# Fitting a helical minibinder to a HIG1 domain protein

A phenylalanine sits near the middle of the site on this target, a HIG1 domain-containing protein from Trebouxiophyceae. A largely nonpolar helical surface runs to one side of it, and a more polar, charged one to the other.

Target sequence: MSKEKSLDELRKKTQEDCVHQSIVTGGKAAAWALATAGTVVFLANQYLPTFRKSLGVSGKTALIVTPAFGMYFLQAELTMNECARKRKWTLHDAQH

Starting minibinder, 87 residues: PLKEKILKKIIKVAIILILWNIIVIYWINDIIKNADDDNNDDVIIVVVILLVFHSITHIAIIKNAIQQIKLEIEEEEEEEEEKKKKQ

Co-folded model of the target and the binder:
């Protein structure tokens, strides 16, 4: 009885750790994507007069935000997949 | 139960996808609306780039949702196995 409750607590703790790690790494990836895309758009705005004239604030915002939003989910999924594999091995070792 | 947890996640993902698509449609319309006749070729390039990013983002959201649903199913299967051992 007490071993089964301890194993159940380990299962819940490892799942919560995986979710937390995926959110943190996804957020870091989104921050890097925002910095990178913002720099590229800023430089394009300074050195490409056609880009500066052709594209309003909405277009420039879309080019920065869209990749950042996508990078959050891509990195979060990659981290969750890796963490789920490690969780499976941790639970296997705990049972044996 | 498990069906209720899965349904809640599907609804959340659907809301996120709907809101994201509305935002992207608004951005594309605003870009086209502000385009001058002299800038049409540049506007087309920007819209194509945004559609590529949108497609990649849409796929990433769906994959993330699928992984979360897999983890919910695995958790419920582990709980059912524990209940069998208590018999």
């Amino acid at each position: 009885m007490s071993k089964e409750k301890s194993l159940d607590e380990l299962r819940k703790k490892t799942q919560e750790d995986c979710v937390h790690q995926s959110i943190v790494t996804g957020g870091k990836a989104a921050a890097w994507a925002l910095a990178t895309a913002g720099t590229v758009v800023f430089l394009a705005n300074q050195y490409l007069p056609t880009f500066r004239k052709s594209l309003g604030v909405s277009g420039k915002t879309a080019l920065i935000v869209t990749p950042a939003f996508g990078m959050y989910f891509l990195q979060a999924e990659l981290t969750m997949n890796e963490c789920a594999r490690k969780r499976k091995w941790t639970l296997h070792d705990a049972q044996h | 139960p498990l069906k209720e947890k899965i349904l809640k996640k599907i609804i959340k993902v659907a809301i996120i996808l709907i809101l994201w698509n509305i935002i992207v449609i608004y951005w594309i319309n605003d870009i086209i609306k502000n385009a001058d006749d002299d800038n049409n070729d540049d506007v087309i390039i920007v819209v194509v780039i945004l559609l590529v990013f949108h497609s990649i983002t849409h796929i990433a959201i769906i994959k993330n949702a699928i992984q979360q649903i897999k983890l919910e199913i695995e958790e419920e299967e582990e709980e059912e196995e524990e209940k069998k051992k208590k018999q």

That phenylalanine, the target's Phe73, began in contact with Ala60, Ile61 and Asn64 on the binder's second helix, which supplied most of the interface. Every structure and binding change described here was predicted by computer, and none was measured.

## Step 1: E75L

Predicted engagement of the target intensified with E75L. Glu75, on the binder's second helix, had only grazed the target's Lys12 and Gln15, whereas leucine packed against its Arg11. Arginine has a hydrocarbon stem beneath its charged tip, which probably suited leucine. Although the binder's Asn39 stopped packing against the target's Ser54, the substitution was kept.

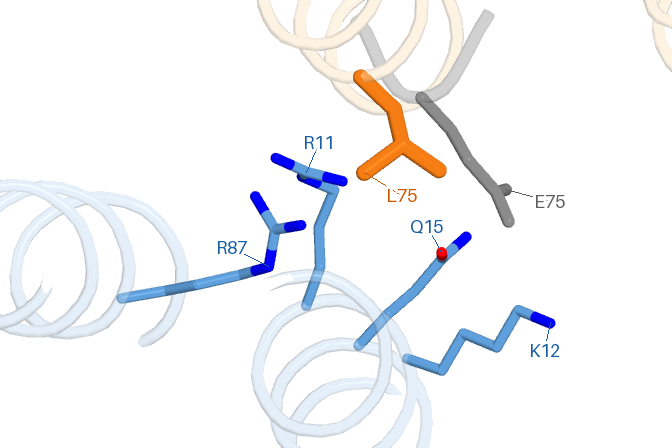
E75L, with the old side chain in gray, the new one in orange, and the target's Arg11, Lys12, Gln15 and Arg87 in blue. Only one of the repeated predictions is pictured each time, with dashes for its possible hydrogen bonds; only those that persist from model to model count as bonds in the text.

## Step 2: A60G/L75F/E78Y

A60G/L75F/E78Y appeared highly detrimental to predicted binding. In the best design so far, Ala60 touched the target's Phe73 and Leu74, Leu75 lay against Arg11, and Glu78 formed salt bridges with Arg11 and Arg87. The variant could not be placed reliably on the target and was dropped. A helix loosened by glycine, added bulk or the missing charge could each have contributed.

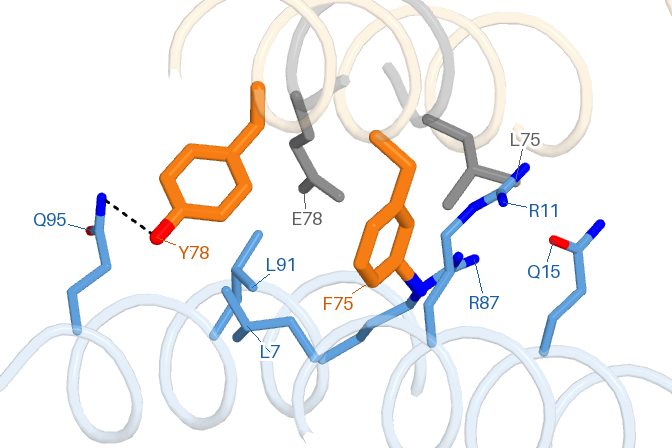
E78Y and L75F near the target's Arg11, Gln15, Arg87 and Leu91.

## Step 3: N64K

Introducing N64K brought a steep decline in predicted binding. Asn64 had rested against the target's Phe73, but with lysine no trustworthy arrangement of the complex emerged. A long, charged side chain may have been hard to accommodate beside that ring, even with the target's Glu77 nearby. Asparagine stayed.

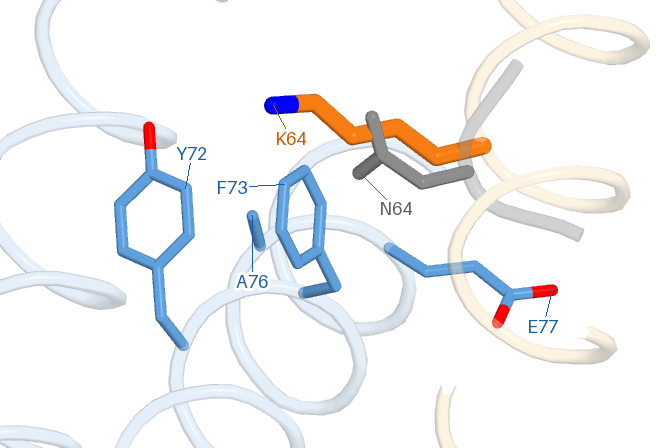
N64K beside the target's Tyr72, Phe73, Ala76 and Glu77.

## Step 4: N64Y

The N64Y variant engaged the target more strongly in the model. Where asparagine had touched only Phe73, tyrosine also packed against the target's Ser22, Ala76, Glu77 and Met80, and hydrogen-bonded to Ser22. The broad ring apparently filled space that asparagine left empty, reaching across to another stretch of the target. The binder's Glu78 lost its salt bridge to Arg11, but Tyr64 was carried forward.

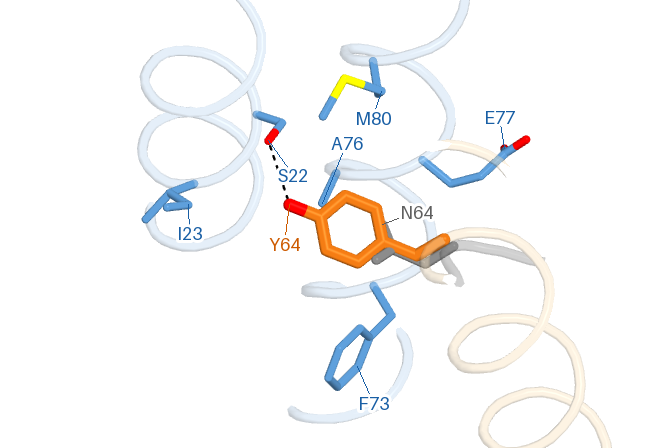
N64Y among the target's Ser22, Phe73, Ala76, Glu77 and Met80.

## Step 5: Y64F/Q67R

Y64F/Q67R appeared detrimental to modelled binding. Phenylalanine held on to the target's Phe73, Ala76 and Glu77 but lost Met80 and, lacking a hydroxyl, Ser22. One turn along the binder helix, Gln67 had packed against Met80 and Asn81; arginine kept Met80 and hydrogen-bonded to Asn81. The reduced reach at position 64 was a plausible cause, though the pair could not be separated. Neither was kept.

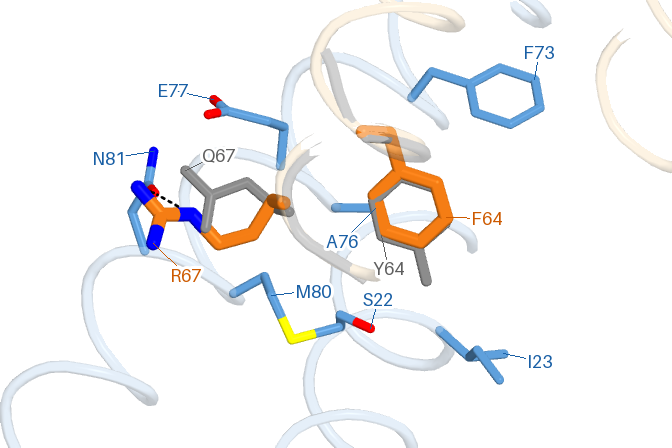
Y64F and Q67R with the target's Ser22, Phe73, Glu77, Met80 and Asn81.

## Step 6: A60L

With A60L came a decline in predicted binding. Alanine had fitted against the target's Phe73 and Leu74, while leucine touched Gly70 and Leu74 and gave up Phe73. Elsewhere, the binder's Leu50 lost the target's Leu63, although Glu78 regained Arg11. The helices probably approached too closely here for a larger side chain, and alanine was retained.

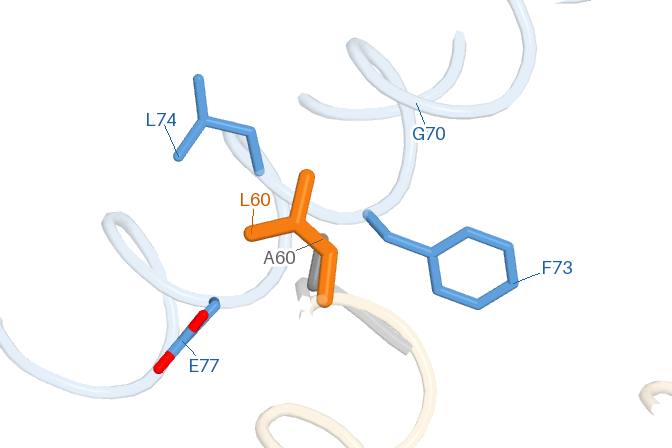
A60L facing the target's Gly70, Phe73, Leu74 and Glu77.

## Step 7: D30K/H54R

Predicted engagement waned sharply with D30K/H54R. Asp30, on the binder's first helix, had packed against and hydrogen-bonded to the target's Ser58, while His54 on the second merely brushed Thr66. The variant had no dependable binding position and was discarded. Losing a hydrogen-bond acceptor and placing long cations beside an uncharged surface were both possible causes.

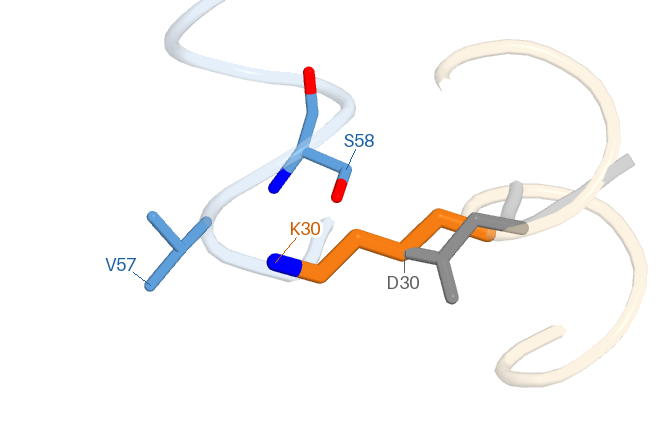
D30K near the target's Val57 and Ser58, with the variant laid onto the earlier design's pose.

## Step 8: V46L/Y64N

V46L/Y64N appeared very damaging to computed binding. Early in the binder's second helix, Leu46 added the target's Phe51 to the Leu55 contact that valine had made, and nearby packing shifted. Asn64, however, shrank back to touching Phe73 alone. Given step 4, removing tyrosine probably explained much of the loss, although Leu46 was never tested alone. Both were rejected.

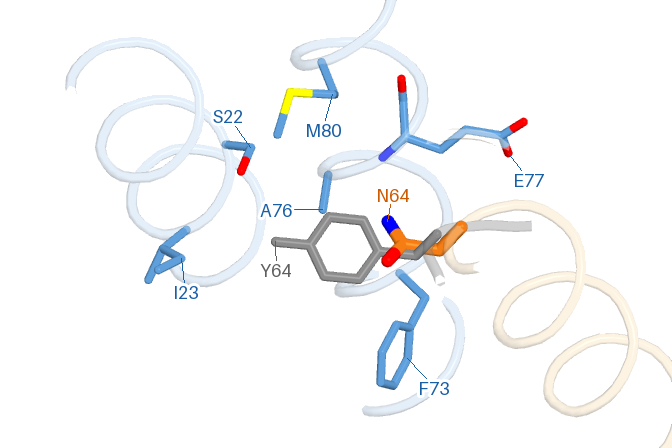
Y64N with the target's Ser22, Phe73, Ala76, Glu77 and Met80.

## Step 9: D42F/L71M

Introducing D42F/L71M improved predicted binding. Asp42, near the start of the binder's second helix, had scarcely reached the target's Thr50 and Ser54; phenylalanine covered both, along with Phe51 and Leu55. Farther along, Leu71 had touched the target's Gln15 and Arg87, and the more flexible methionine added Cys18, Met80 and Ala84. Both extended nonpolar packing, so either could have helped. The pair went forward, though Tyr64 lost its contact with Met80.

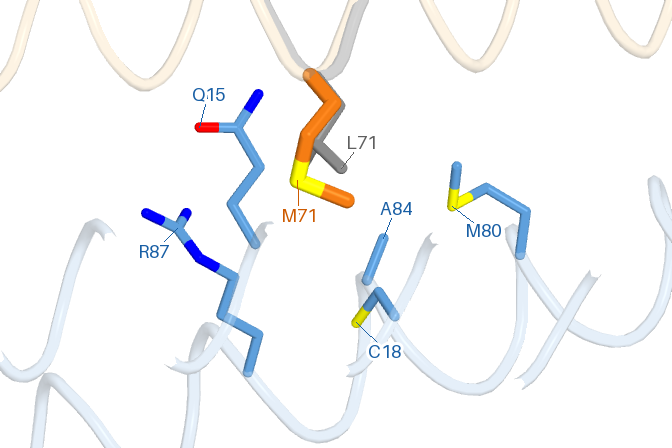
L71M among the target's Gln15, Cys18, Met80, Ala84 and Arg87.

## Step 10: V24F/E72M

Modelled engagement of the target grew with V24F/E72M. Val24, on the binder's first helix, had made no lasting contact, and phenylalanine only skimmed the target's Thr66. Met72 exchanged glutamate's hydrogen bond to the target's Gln15 for a glancing touch. These contacts did not explain the gain, but both substitutions were kept.

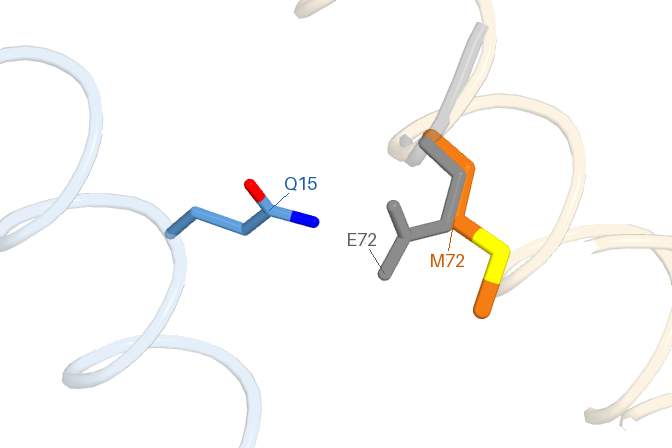
E72M beside the target's Gln15.

## Step 11: D37E

D37E appeared inconsequential for predicted binding. Neither acid at this position in the binder's connecting loop made sustained contact with the target, so an extra methylene presumably had little to act on. Aspartate remained.

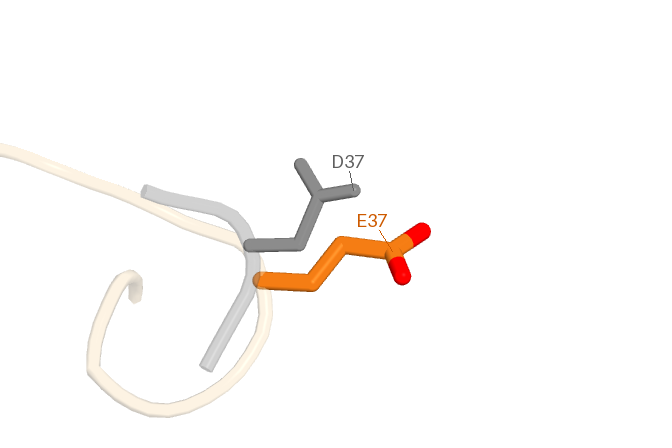
D37E, with no target residue close enough to be drawn.

## Step 12: M71L/E78Q

M71L/E78Q produced a large decline in predicted binding. Met71 had packed against the target's Gln15, Cys18 and Ala84, whereas leucine touched Gln15 and Arg87. Gln78 packed against and hydrogen-bonded to the target's Arg11, but being neutral it could not preserve glutamate's salt bridge to Arg87. A poorer fit, the lost charge or both may have been responsible, and the pair was dropped.

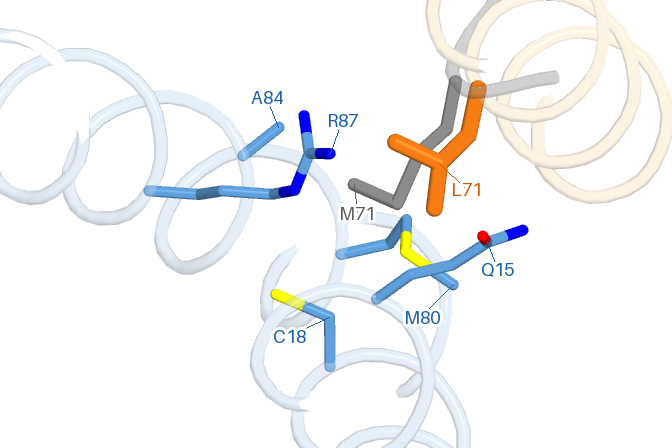
M71L with the target's Gln15, Cys18, Met80, Ala84 and Arg87.

## Step 13: E78R

The E78R variant engaged the target more weakly in the model. Its arginine gave up the salt bridge to the target's Arg87 and packed against Arg11, bringing like charges together. The binder's Glu74 and Glu79 found new salt bridges, while Glu82 and Lys86 lost theirs. The result suggested that an acid better suited a position between two target arginines, and Glu78 stayed.

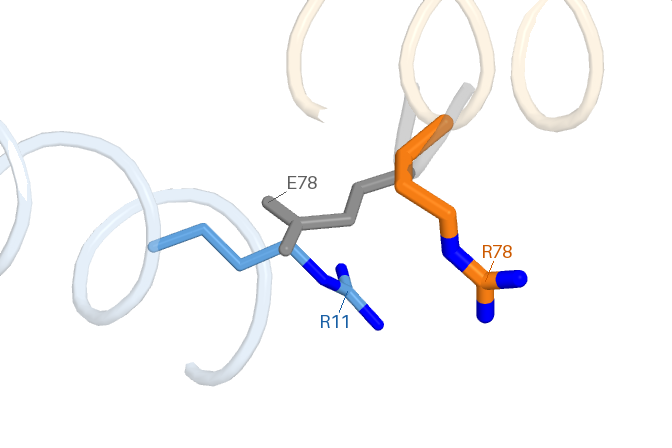
E78R beside the target's Arg11, with the old binder laid onto the new pose.

## Step 14: M71S

M71S appeared to make little difference to computed binding. Serine surrendered methionine's packing against the target's Gln15, Cys18 and Ala84, but hydrogen-bonded to Gln15 through both side chain and backbone. Polar bonding may have compensated, so bulk did not seem essential here. Methionine was retained.

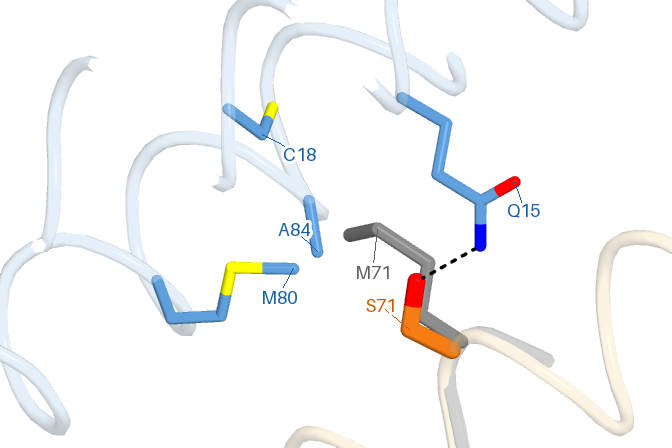
M71S with the target's Gln15, Cys18, Met80 and Ala84.

## Step 15: Q67R/E79L/K86H

Introducing Q67R/E79L/K86H gave an improvement in predicted binding. Arg67 kept the target's Met80 and replaced packing against Asn81 with a hydrogen bond. Glu79 had sat near the like-charged Asp8 of the target, whereas leucine packed against Asp8 and Lys12. At the binder's tip, His86 still touched the target's Glu4, without lysine's salt bridge. Relief of repulsion at position 79 was an attractive explanation, but was never isolated. All three were carried forward.

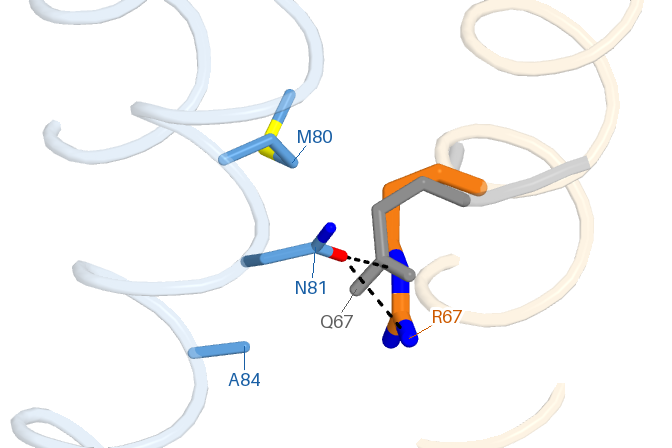
Q67R beside the target's Met80, Asn81 and Ala84.

## Step 16: A60V/L79F

Predicted engagement fell steeply with A60V/L79F. Valine preserved alanine's contacts with the target's Phe73 and Leu74, while Phe79 kept Asp8 and traded Lys12 for Arg11. The binder's Arg67 gained a salt bridge to Glu77, but Thr57 lost its hydrogen bond to the target's Thr66 backbone, Lys63 left Glu77, and Met71 lost its backbone bond to Gln15. Added bulk at either position may have shifted the helix. Neither substitution was kept.

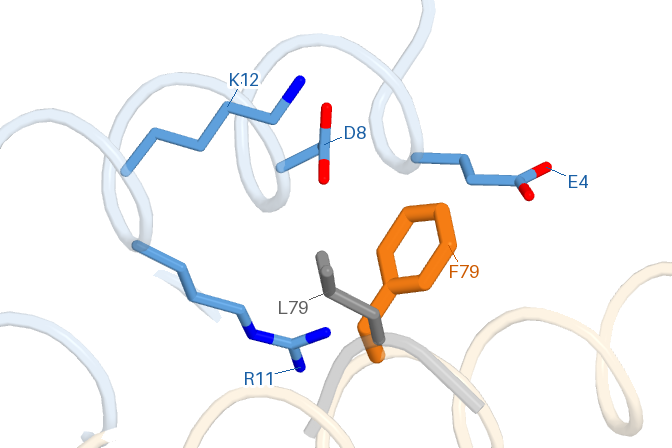
L79F with the target's Glu4, Asp8, Arg11 and Lys12.

## Step 17: F42M/Y64H

F42M/Y64H appeared roughly neutral for predicted binding. Met42 retained the target's Thr50, Phe51 and Ser54 but lost Leu55. His64 lost Ser22 while still covering Phe73, Ala76 and Glu77, and the binder's Arg67 gained a salt bridge to Glu77, perhaps in compensation. The Ser22 hydrogen bond thus seemed dispensable in this setting. The best design so far stood.

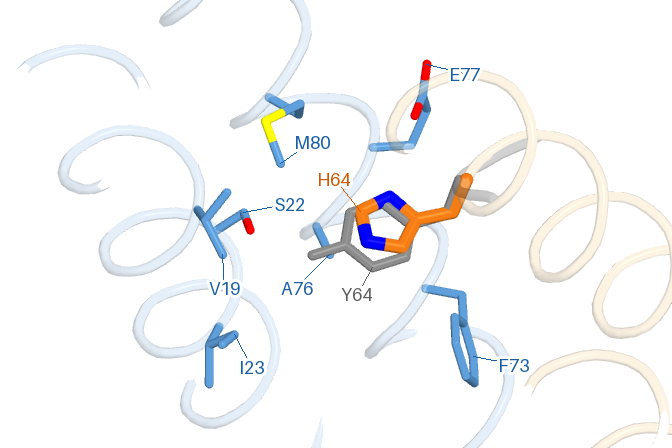
Y64H among the target's Ser22, Phe73, Ala76, Glu77 and Met80.

## What this target wants from a binder

The best design overall came from step 15 and carried V24F/D42F/N64Y/Q67R/L71M/E72M/E75L/E79L/K86H. It was predicted to bind far better than the starting design, with a confidently modelled interface.

Final sequence: PLKEKILKKIIKVAIILILWNIIFIYWINDIIKNADDDNNDFVIIVVVILLVFHSITHIAIIKYAIRQIKMMIELEEELEEEKKKHQ

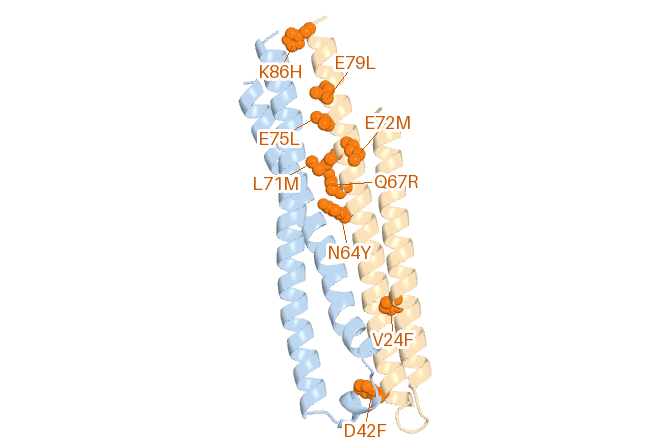
The final complex, with the target in pale blue, the binder in pale orange and the side chains that differ from the start as orange spheres.

Around the target's Phe73, the predictions favored a small alanine at binder position 60 and an aromatic ring at 64. Tyrosine had the clearest support, and histidine was tolerated alongside another substitution.

Along the nonpolar stretch, from the target's Phe51 to Phe69, the favored design used phenylalanine at 42, with methionine a plausible alternative. The binder's Trp20, Trp27, Val46, Leu50, Phe53 and Ile61 supplied further packing, while Asp30, Asn39 and Thr57 supplied hydrogen bonds. Most of these were never varied, so their individual worth remained unknown.

At the charged end, the predictions favored leucine at 75 and, less certainly, at 79, against the stems of the target's Arg11 and Lys12. They also favored an acid at 78 facing Arg87, with the binder's Glu82 pairing with Arg11. Position 67 accommodated glutamine or arginine beside the target's Met80 and Asn81, and 71 accepted either methionine's packing or serine's hydrogen bonds.

The clearest things to avoid, according to the predictions, were lysine at 64, leucine at 60 and arginine at 78. Glycine or valine at 60, phenylalanine at 75 or 79, neutral residues at 78, and lysine at 30 or arginine at 54 also deserved caution, though each fared poorly only in combination with other substitutions.